Side-chain replacements in a minibinder for ribosomal protein uL23

The target is the bacterial large ribosomal subunit protein uL23.

Target sequence: MNIYDVIKKPLITEKTTIEKDNKNVVTFVVHNDANKIEIKQATEKLFKVKVDSVKTATVAGKVKRVGKTVGKRSNWKKAYVALQEGSTIDFFEV

Starting binder sequence: DEEEEFLRDFRYYIRNIRLLIRRVRKSGSKKDINELKVFLIMFIRFLKENKELTKEVLKKLLQ

The predicted pose of the binder on its target:
């Protein structure tokens, strides 16, 4: 999988911001088919950092209510990427 | 609703591009330049994945 296809966007929430500040963990929305090895490699090459570990989780798509109709969005995958000491990614601001 | 999510993400990318450009002007560091490059790549892909909404927004800005 192309490294530019693995990582879709940063996931910025109050919780992920705290984890970044306290634990040097950056959270991404990633391609559903991406595995931990691909995520590690893409992060290291794109951001010029060293990755300590990767955890992934599949998140259920949002249930949407539009008037009387209920729909569901596709599931998506997030990755928790722990950076090694001395490595940072500084541009993910809200 | 779909347009609202697009606009939120679009504004997020624009804001961070502006911040990264300012940081590059101030520091000139290779790290800051690389971060701007990566963020621009992510923005371009975001636009490609949302071609119709991008076209609509640009059309409104020109009017």
């Amino acid at each position: 999988m192309n490294i530019y296809d693995v990582i879709k966007k940063p996931l910025i929430t109050e919780k992920t911001t705290i984890e970044k500040d306290n634990k040097n963990v950056v959270t991404f929305v990633v391609h559903n088919d991406a595995n931990k090895i691909e995520i590690k490699q893409a992060t290291e090459k794109l951001f010029k950092v060293k990755v300590d570990s990767v955890k992934t989780a599949t998140v259920a798509g949002k249930v949407k209510r539009v008037g009387k109709t209920v729909g569901k969005r596709s599931n998506w995958k997030k990755a928790y990427v722990a950076l090694q000491e001395g490595s940072t990614i500084d541009f993910f601001e809200v | 609703d779909e347009e609202e999510e697009f606009l939120r993400d679009f504004r997020y990318y624009i804001r961070n591009i502006r911040l990264l450009i300012r940081r590059v002007r101030k520091s000139g560091s290779k790290k800051d330049i690389n971060e701007l490059k990566v963020f621009l790549i992510m923005f371009i892909r975001f636009l490609k994945e949302n071609k119709e909404l991008t076209k609509e927004v640009l059309k409104k800005l020109l009017q």

All structures and binding effects described here are predicted by computation, and none has been measured.

1. Tyr12Met raises predicted affinity. In the binder's first helix, tyrosine rests against target Pro10 and Ile12; methionine keeps both and also reaches Val94. Binder Arg15 and Asn16 gain hydrogen bonds to the target backbone at Glu93 and Phe92, respectively, although Arg23 loses its bond to the Asp90 backbone. A flexible chain may fit this nonpolar patch better than a ring. The variant becomes the parent sequence.

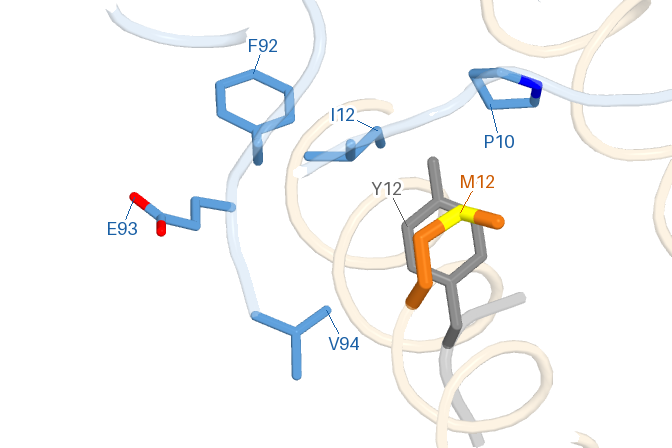
Tyr12Met, with the old side chain in gray, the new in orange, and target Pro10, Ile12, Phe92, Glu93 and Val94 in blue. The close-ups each come from a single predicted structure, whose polar contacts are dashed; only those that persist from model to model count as bonds in the text.

2. With Arg45Asp, predicted affinity falls. From the second helix, arginine hydrogen-bonds to the backbone of target Tyr4, Ile7 and Lys8, whereas aspartate only grazes Tyr4. The short, acidic side chain probably cannot reach these groups, and it has no hydrogen to donate to backbone carbonyls. Arg45 stays.

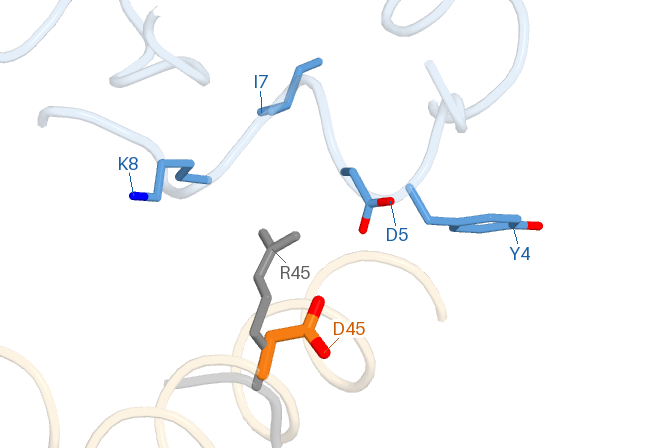
Arg45Asp beside target Tyr4, Asp5, Ile7 and Lys8.

3. Met12Phe, Asn16Ser and Phe39Trp together lower predicted affinity sharply. No reliable complex emerges, so the new contacts are unknown. In the parent sequence, Met12 and Phe39 both touch target Pro10, and Asn16 bonds to the Phe92 backbone. Larger rings may crowd Pro10, or serine may be too short for that bond.

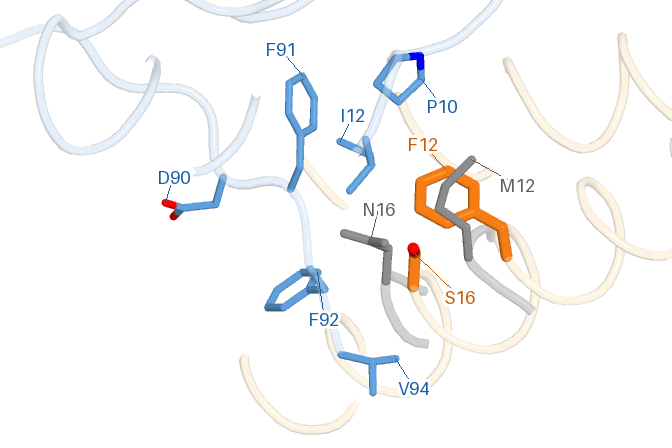
Met12Phe and Asn16Ser near target Pro10, Ile12, Phe91, Phe92 and Val94.

4. Predicted affinity falls steeply with Arg23Tyr, Asn34Glu and Arg45Phe, and the binder's placement becomes uncertain. The original residues supply a salt bridge to target Asp90, a hydrogen bond to the Leu46 backbone, and the backbone bonds around Ile7, respectively. Each replacement removes a charge or donor suited to its partner, so any could contribute.

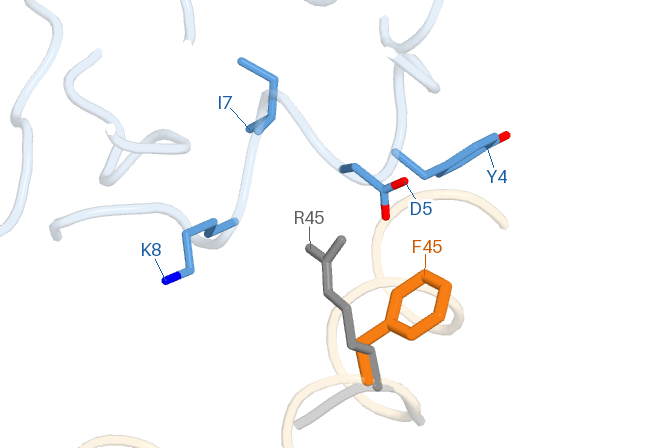
Arg45Phe, overlaid on the parent's pose, with target Tyr4, Asp5, Ile7 and Lys8.

5. Ile41Ala leaves predicted affinity about the same. Alanine touches target Tyr4 as isoleucine does, although binder Met42 loses contact with Ile7. A large side chain seems unnecessary at this second-helix position. The replacement is not carried forward.

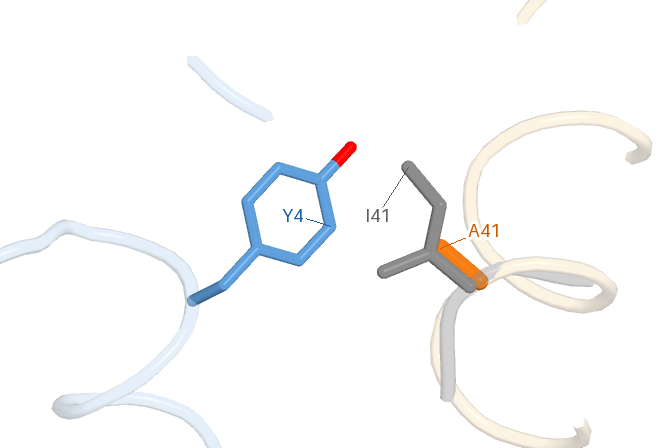
Ile41Ala next to target Tyr4.

6. Asn34Ser makes little difference to predicted affinity. Serine preserves both the hydrogen bond to the target's Leu46 backbone and the contact with Lys48, suggesting that a small donor is enough. Nearby, binder Lys31 trades its salt bridge to Asp90 for contact with Lys48. The parent sequence is unchanged.

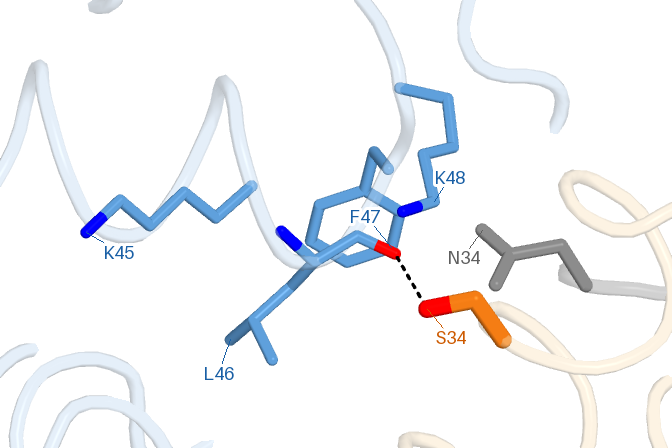
Asn34Ser with target Lys45, Leu46, Phe47 and Lys48.

7. Combining Arg15Met, Asn16Glu, Leu20Met and Lys37Tyr lowers predicted affinity. Arg15 bonds to the target's Glu93 backbone and lies against Val94, while methionine finds no lasting partner. Glu16 keeps the contacts with Phe92, Met20 shifts from Phe92 to Phe91, and position 37 still only brushes Tyr4. Binder Met12 also leaves Pro10, Ile12 and Val94 for Phe92, so a poorer seating of the first helix may explain the decline.

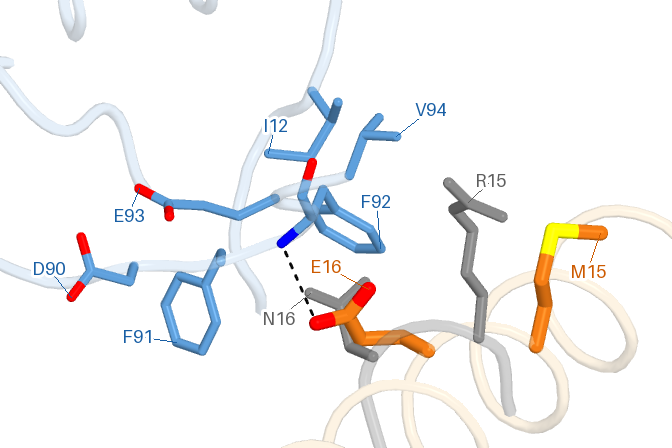
Asn16Glu and Arg15Met near target Ile12 and Asp90 through Val94.

8. Predicted affinity falls with Met12Gln, Leu19Lys, Met42Leu and Arg45Lys. Polar Gln12 retains only a faint contact with target Ile12, and Leu42 gives up methionine's hold on Ile7 and Phe47. Lys19 still meets Phe92. Binder Lys45 touches Tyr4 but makes none of arginine's backbone bonds, which suggests that positive charge alone cannot substitute for the guanidinium group. The separate costs are unknown.

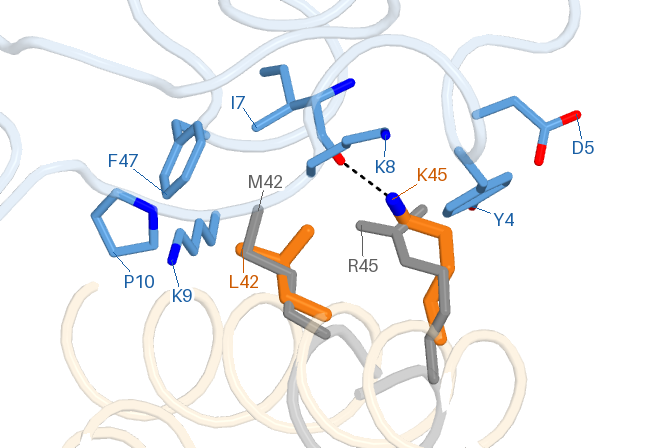
Arg45Lys and Met42Leu with target Tyr4, Asp5, Ile7 through Pro10, and Phe47.

9. Glu35Gln holds predicted affinity roughly level. Glutamine keeps the hydrogen bond to the target's Asp90 backbone and removes a negative charge close to that acidic residue, but loses packing against Phe47 and Asp90. These effects may cancel. The parent sequence keeps glutamate.

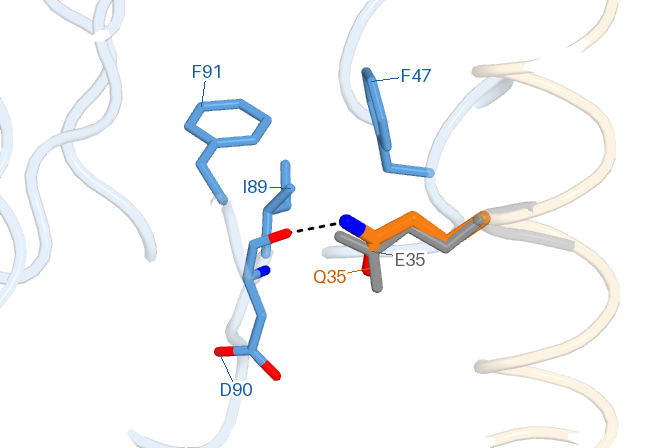
Glu35Gln beside target Phe47, Ile89, Asp90 and Phe91.

10. Arg15Asn, Arg23Tyr, Lys37Leu and Met42Gln bring a large fall in predicted affinity. The model cannot place this variant with confidence. It lacks the arginines that engage target Glu93 and Asp90, and has a polar amide where Met42 meets nonpolar Ile7 and Phe47. Those changes are likelier causes than the loss of Lys37, which scarcely reaches the target.

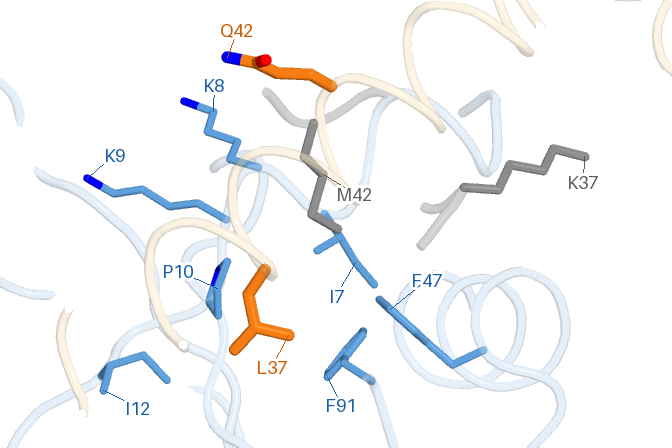
Met42Gln and Lys37Leu with target Ile7 through Pro10, Ile12, Phe47 and Phe91.

11. With Arg11Trp, Lys31Arg, Glu35Asp and Phe39Tyr, predicted affinity drops far below that of the parent sequence, and no dependable binding geometry is found. Arg11 is marginal to the interface, but Lys31 and Glu35 both engage target Asp90, and Phe39 lies against Pro10 and Phe91. Shortening residue 35 or adding a hydroxyl in those nonpolar surroundings could be responsible.

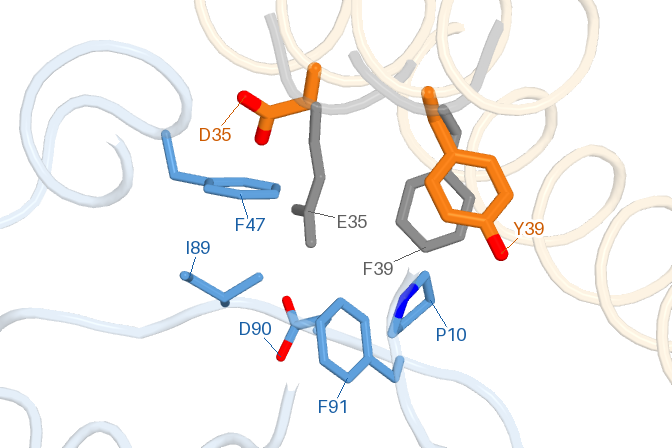
Glu35Asp and Phe39Tyr, overlaid on the parent's pose, with target Pro10, Phe47, Ile89, Asp90 and Phe91.

12. Met12Tyr, Val38Asp and Ile41Phe reduce predicted affinity greatly, leaving the complex ill-defined. Tyr12 is accommodated in the starting binder, so its return is unlikely to explain everything. Val38 sits against target Leu46 and Phe47, where burying a carboxylate should be costly, although the new ring at position 41, beside Tyr4, may also matter.

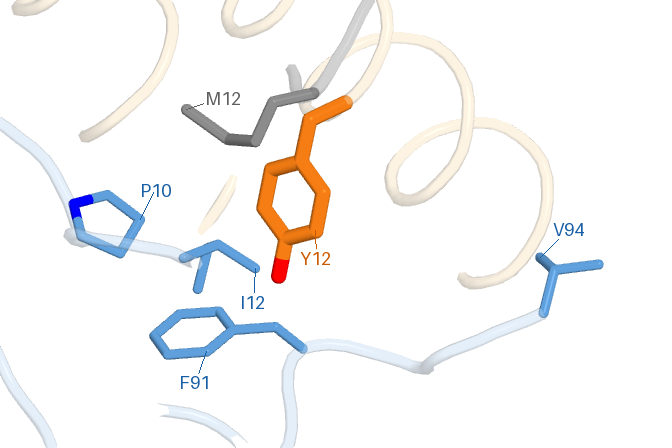
Met12Tyr with target Pro10, Ile12, Phe91 and Val94.

13. Predicted affinity declines with Asp1Tyr, Arg15Phe and Arg45Ser. At the binder's N-terminus, tyrosine gains a hydrogen bond to target Lys9. Phe15 lies along Phe92, Glu93 and Val94 but cannot make arginine's backbone bond, and Ser45 has no persistent contact with the target. The added contacts apparently fail to compensate for the lost arginines.

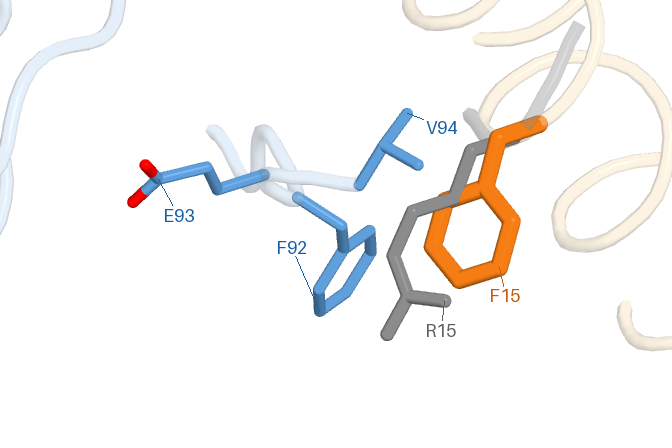
Arg15Phe against target Phe92, Glu93 and Val94.

14. Asp9Gln lowers predicted affinity. The first helix's salt bridge to target Lys9 becomes a hydrogen bond from a neutral side chain. Binder Glu5 also loses its salt bridge to Arg73, Met12 its contact with Pro10, and Arg15 its bond to Glu93. The charge pair probably helps to position the helix, and Asp9 is retained.

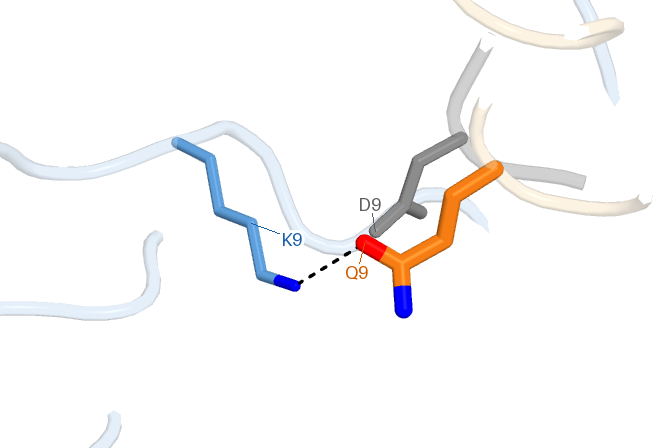
Asp9Gln facing target Lys9.

15. With Tyr13Phe, Leu19Met, Glu35Gln and Ile41Met, predicted affinity rises. Phe13 settles against target Lys9, which tyrosine only skims, while binder Asp9 adds packing against Lys9 and Met42 shifts from Ile7 toward Lys8 and Pro10. Met19 and Met41 keep their predecessors' contacts with Phe92 and Tyr4. Gln35, which has little effect alone, removes the like charge near Asp90 but makes only slight contact. Closer packing around Lys9 may help, though no replacement can be credited separately. All four enter the parent sequence.

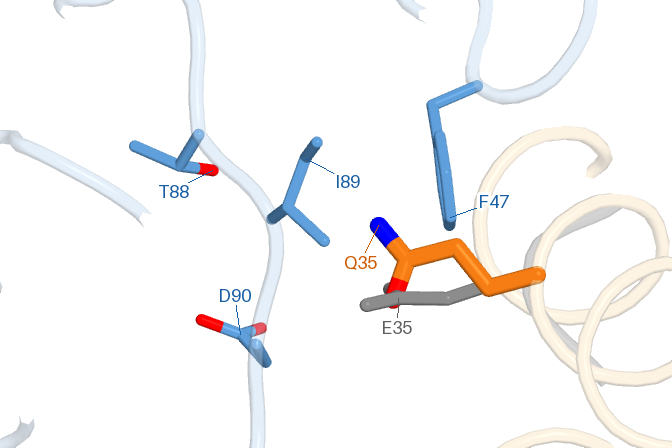
Glu35Gln near target Phe47, Thr88, Ile89 and Asp90.

16. Phe13Tyr, Val38Ala, Met41Ile and Leu61Ile lower predicted affinity. Tyr13 exchanges packing against target Lys9 for a hydrogen bond to the Lys8 backbone. Ala38 still meets Leu46 and Phe47, with less nonpolar surface, and Ile41 adds Leu46 to its Tyr4 contact; position 61 remains away from the target. Binder Asn34 and Arg45 lose their backbone bonds to Leu46 and Lys8, perhaps because the second helix sits differently. None of these replacements is kept.

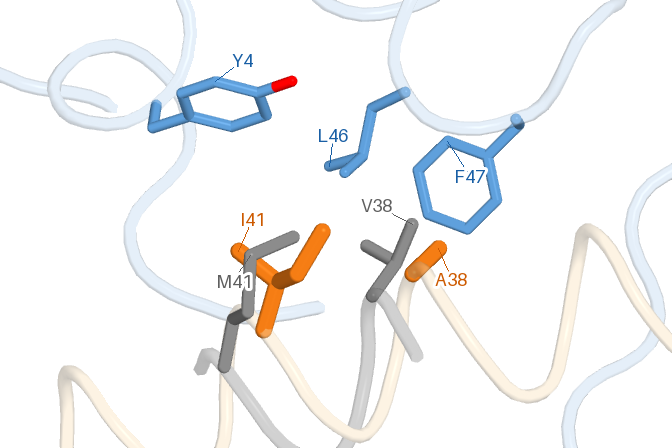
Val38Ala and Met41Ile with target Tyr4, Leu46 and Phe47.

17. A steep fall in predicted affinity follows Phe13His, Val38Ile and Met42Asn. No trustworthy arrangement of the chains is obtained. Phe13 and Met42 normally cover the target stretch from Lys8 to Pro10, and more polar residues may suit it poorly. An effect of isoleucine's added bulk against Leu46 and Phe47 cannot be excluded.

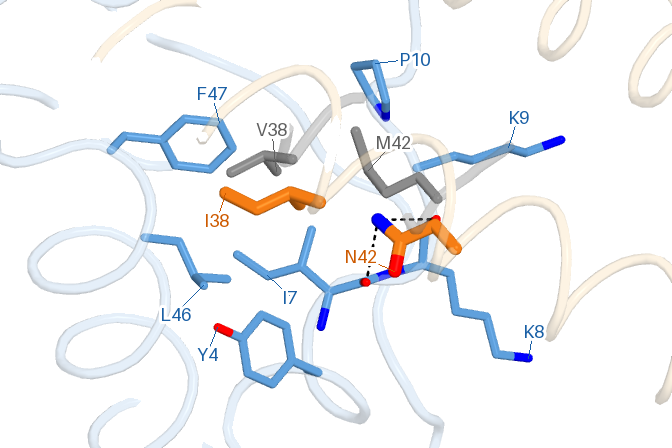
Met42Asn and Val38Ile with target Tyr4, Ile7 through Pro10, Leu46 and Phe47.

18. Asn34Ser, Val38Leu and Leu53Phe raise predicted affinity. Ser34 keeps the hydrogen bond to the target's Leu46 backbone, and Leu38 lies against Leu46 and Phe47 as valine does. Binder Lys31, Lys37 and Phe39 gain contacts with Lys48, Tyr4 and Phe47, respectively, although Phe13 leaves Lys9 and Met42 leaves Pro10. Phe53, in the third helix, has no sustained target contact. Leucine may fill the nonpolar site more fully, but its effect is not isolated. All three replacements are kept.

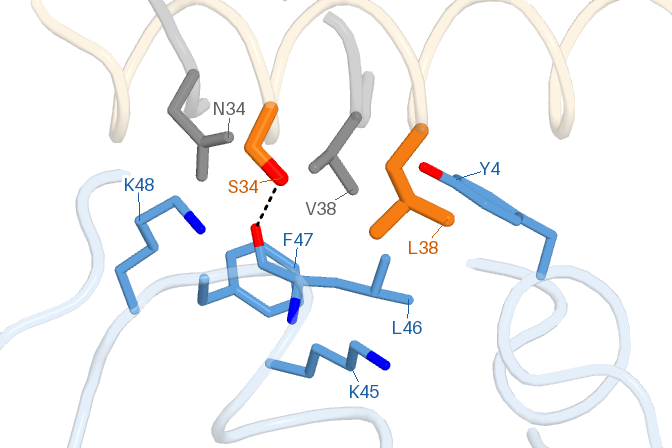
Asn34Ser and Val38Leu with target Tyr4 and Lys45 through Lys48.

Variant 18 is the best design overall, with a confidently modelled interface and predicted affinity far above that of the starting binder. It carries Tyr12Met, Tyr13Phe, Leu19Met, Asn34Ser, Glu35Gln, Val38Leu, Ile41Met and Leu53Phe.

Final binder sequence: DEEEEFLRDFRMFIRNIRMLIRRVRKSGSKKDISQLKLFLMMFIRFLKENKEFTKEVLKKLLQ

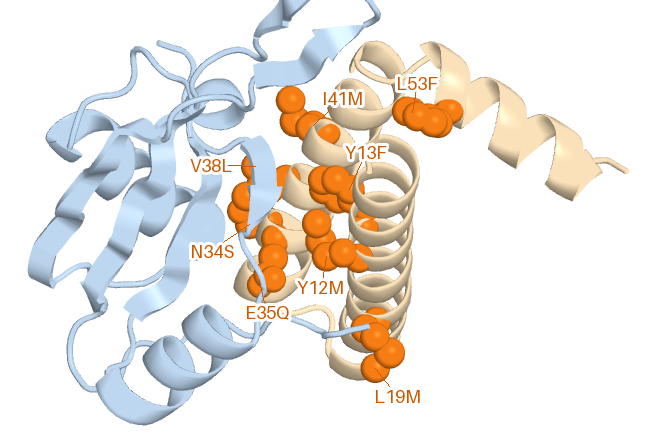
The final complex, with the target in pale blue, the binder in pale orange, and side chains that differ from the start as orange spheres.

The predictions favor a binder whose first two helices combine nonpolar packing with well-placed polar anchors. Single replacements give the clearest guidance: methionine over tyrosine at binder position 12, against target Pro10 and Ile12; aspartate over glutamine at 9, opposite Lys9; and arginine over aspartate at 45, where it bonds to the Tyr4 and Ile7 backbone and, in the final design, pairs with Asp5.

Combined replacements and the final contacts suggest, less firmly, leucine at 38 against target Leu46 and Phe47, phenylalanine at 39 against Pro10, Phe47 and Phe91, and methionine at 42 against Ile7 and Lys8. Binder Arg15, Asn16, Met19, Leu20 and Arg23 hold the target segment from Asp90 to Val94, while Glu2 and Glu5 form salt bridges with Arg73 and neighboring lysines. There is more latitude at position 34, which accepts asparagine or serine, at 35, which accepts glutamate or glutamine, and at 41, which tolerates even alanine.

The predictions argue against removing the charge at position 9 or the arginine at 45. With the weaker evidence of combined replacements, they also discourage giving up Arg15 or Arg23, placing polar side chains at 12, 38 or 42, and enlarging the ring at 39.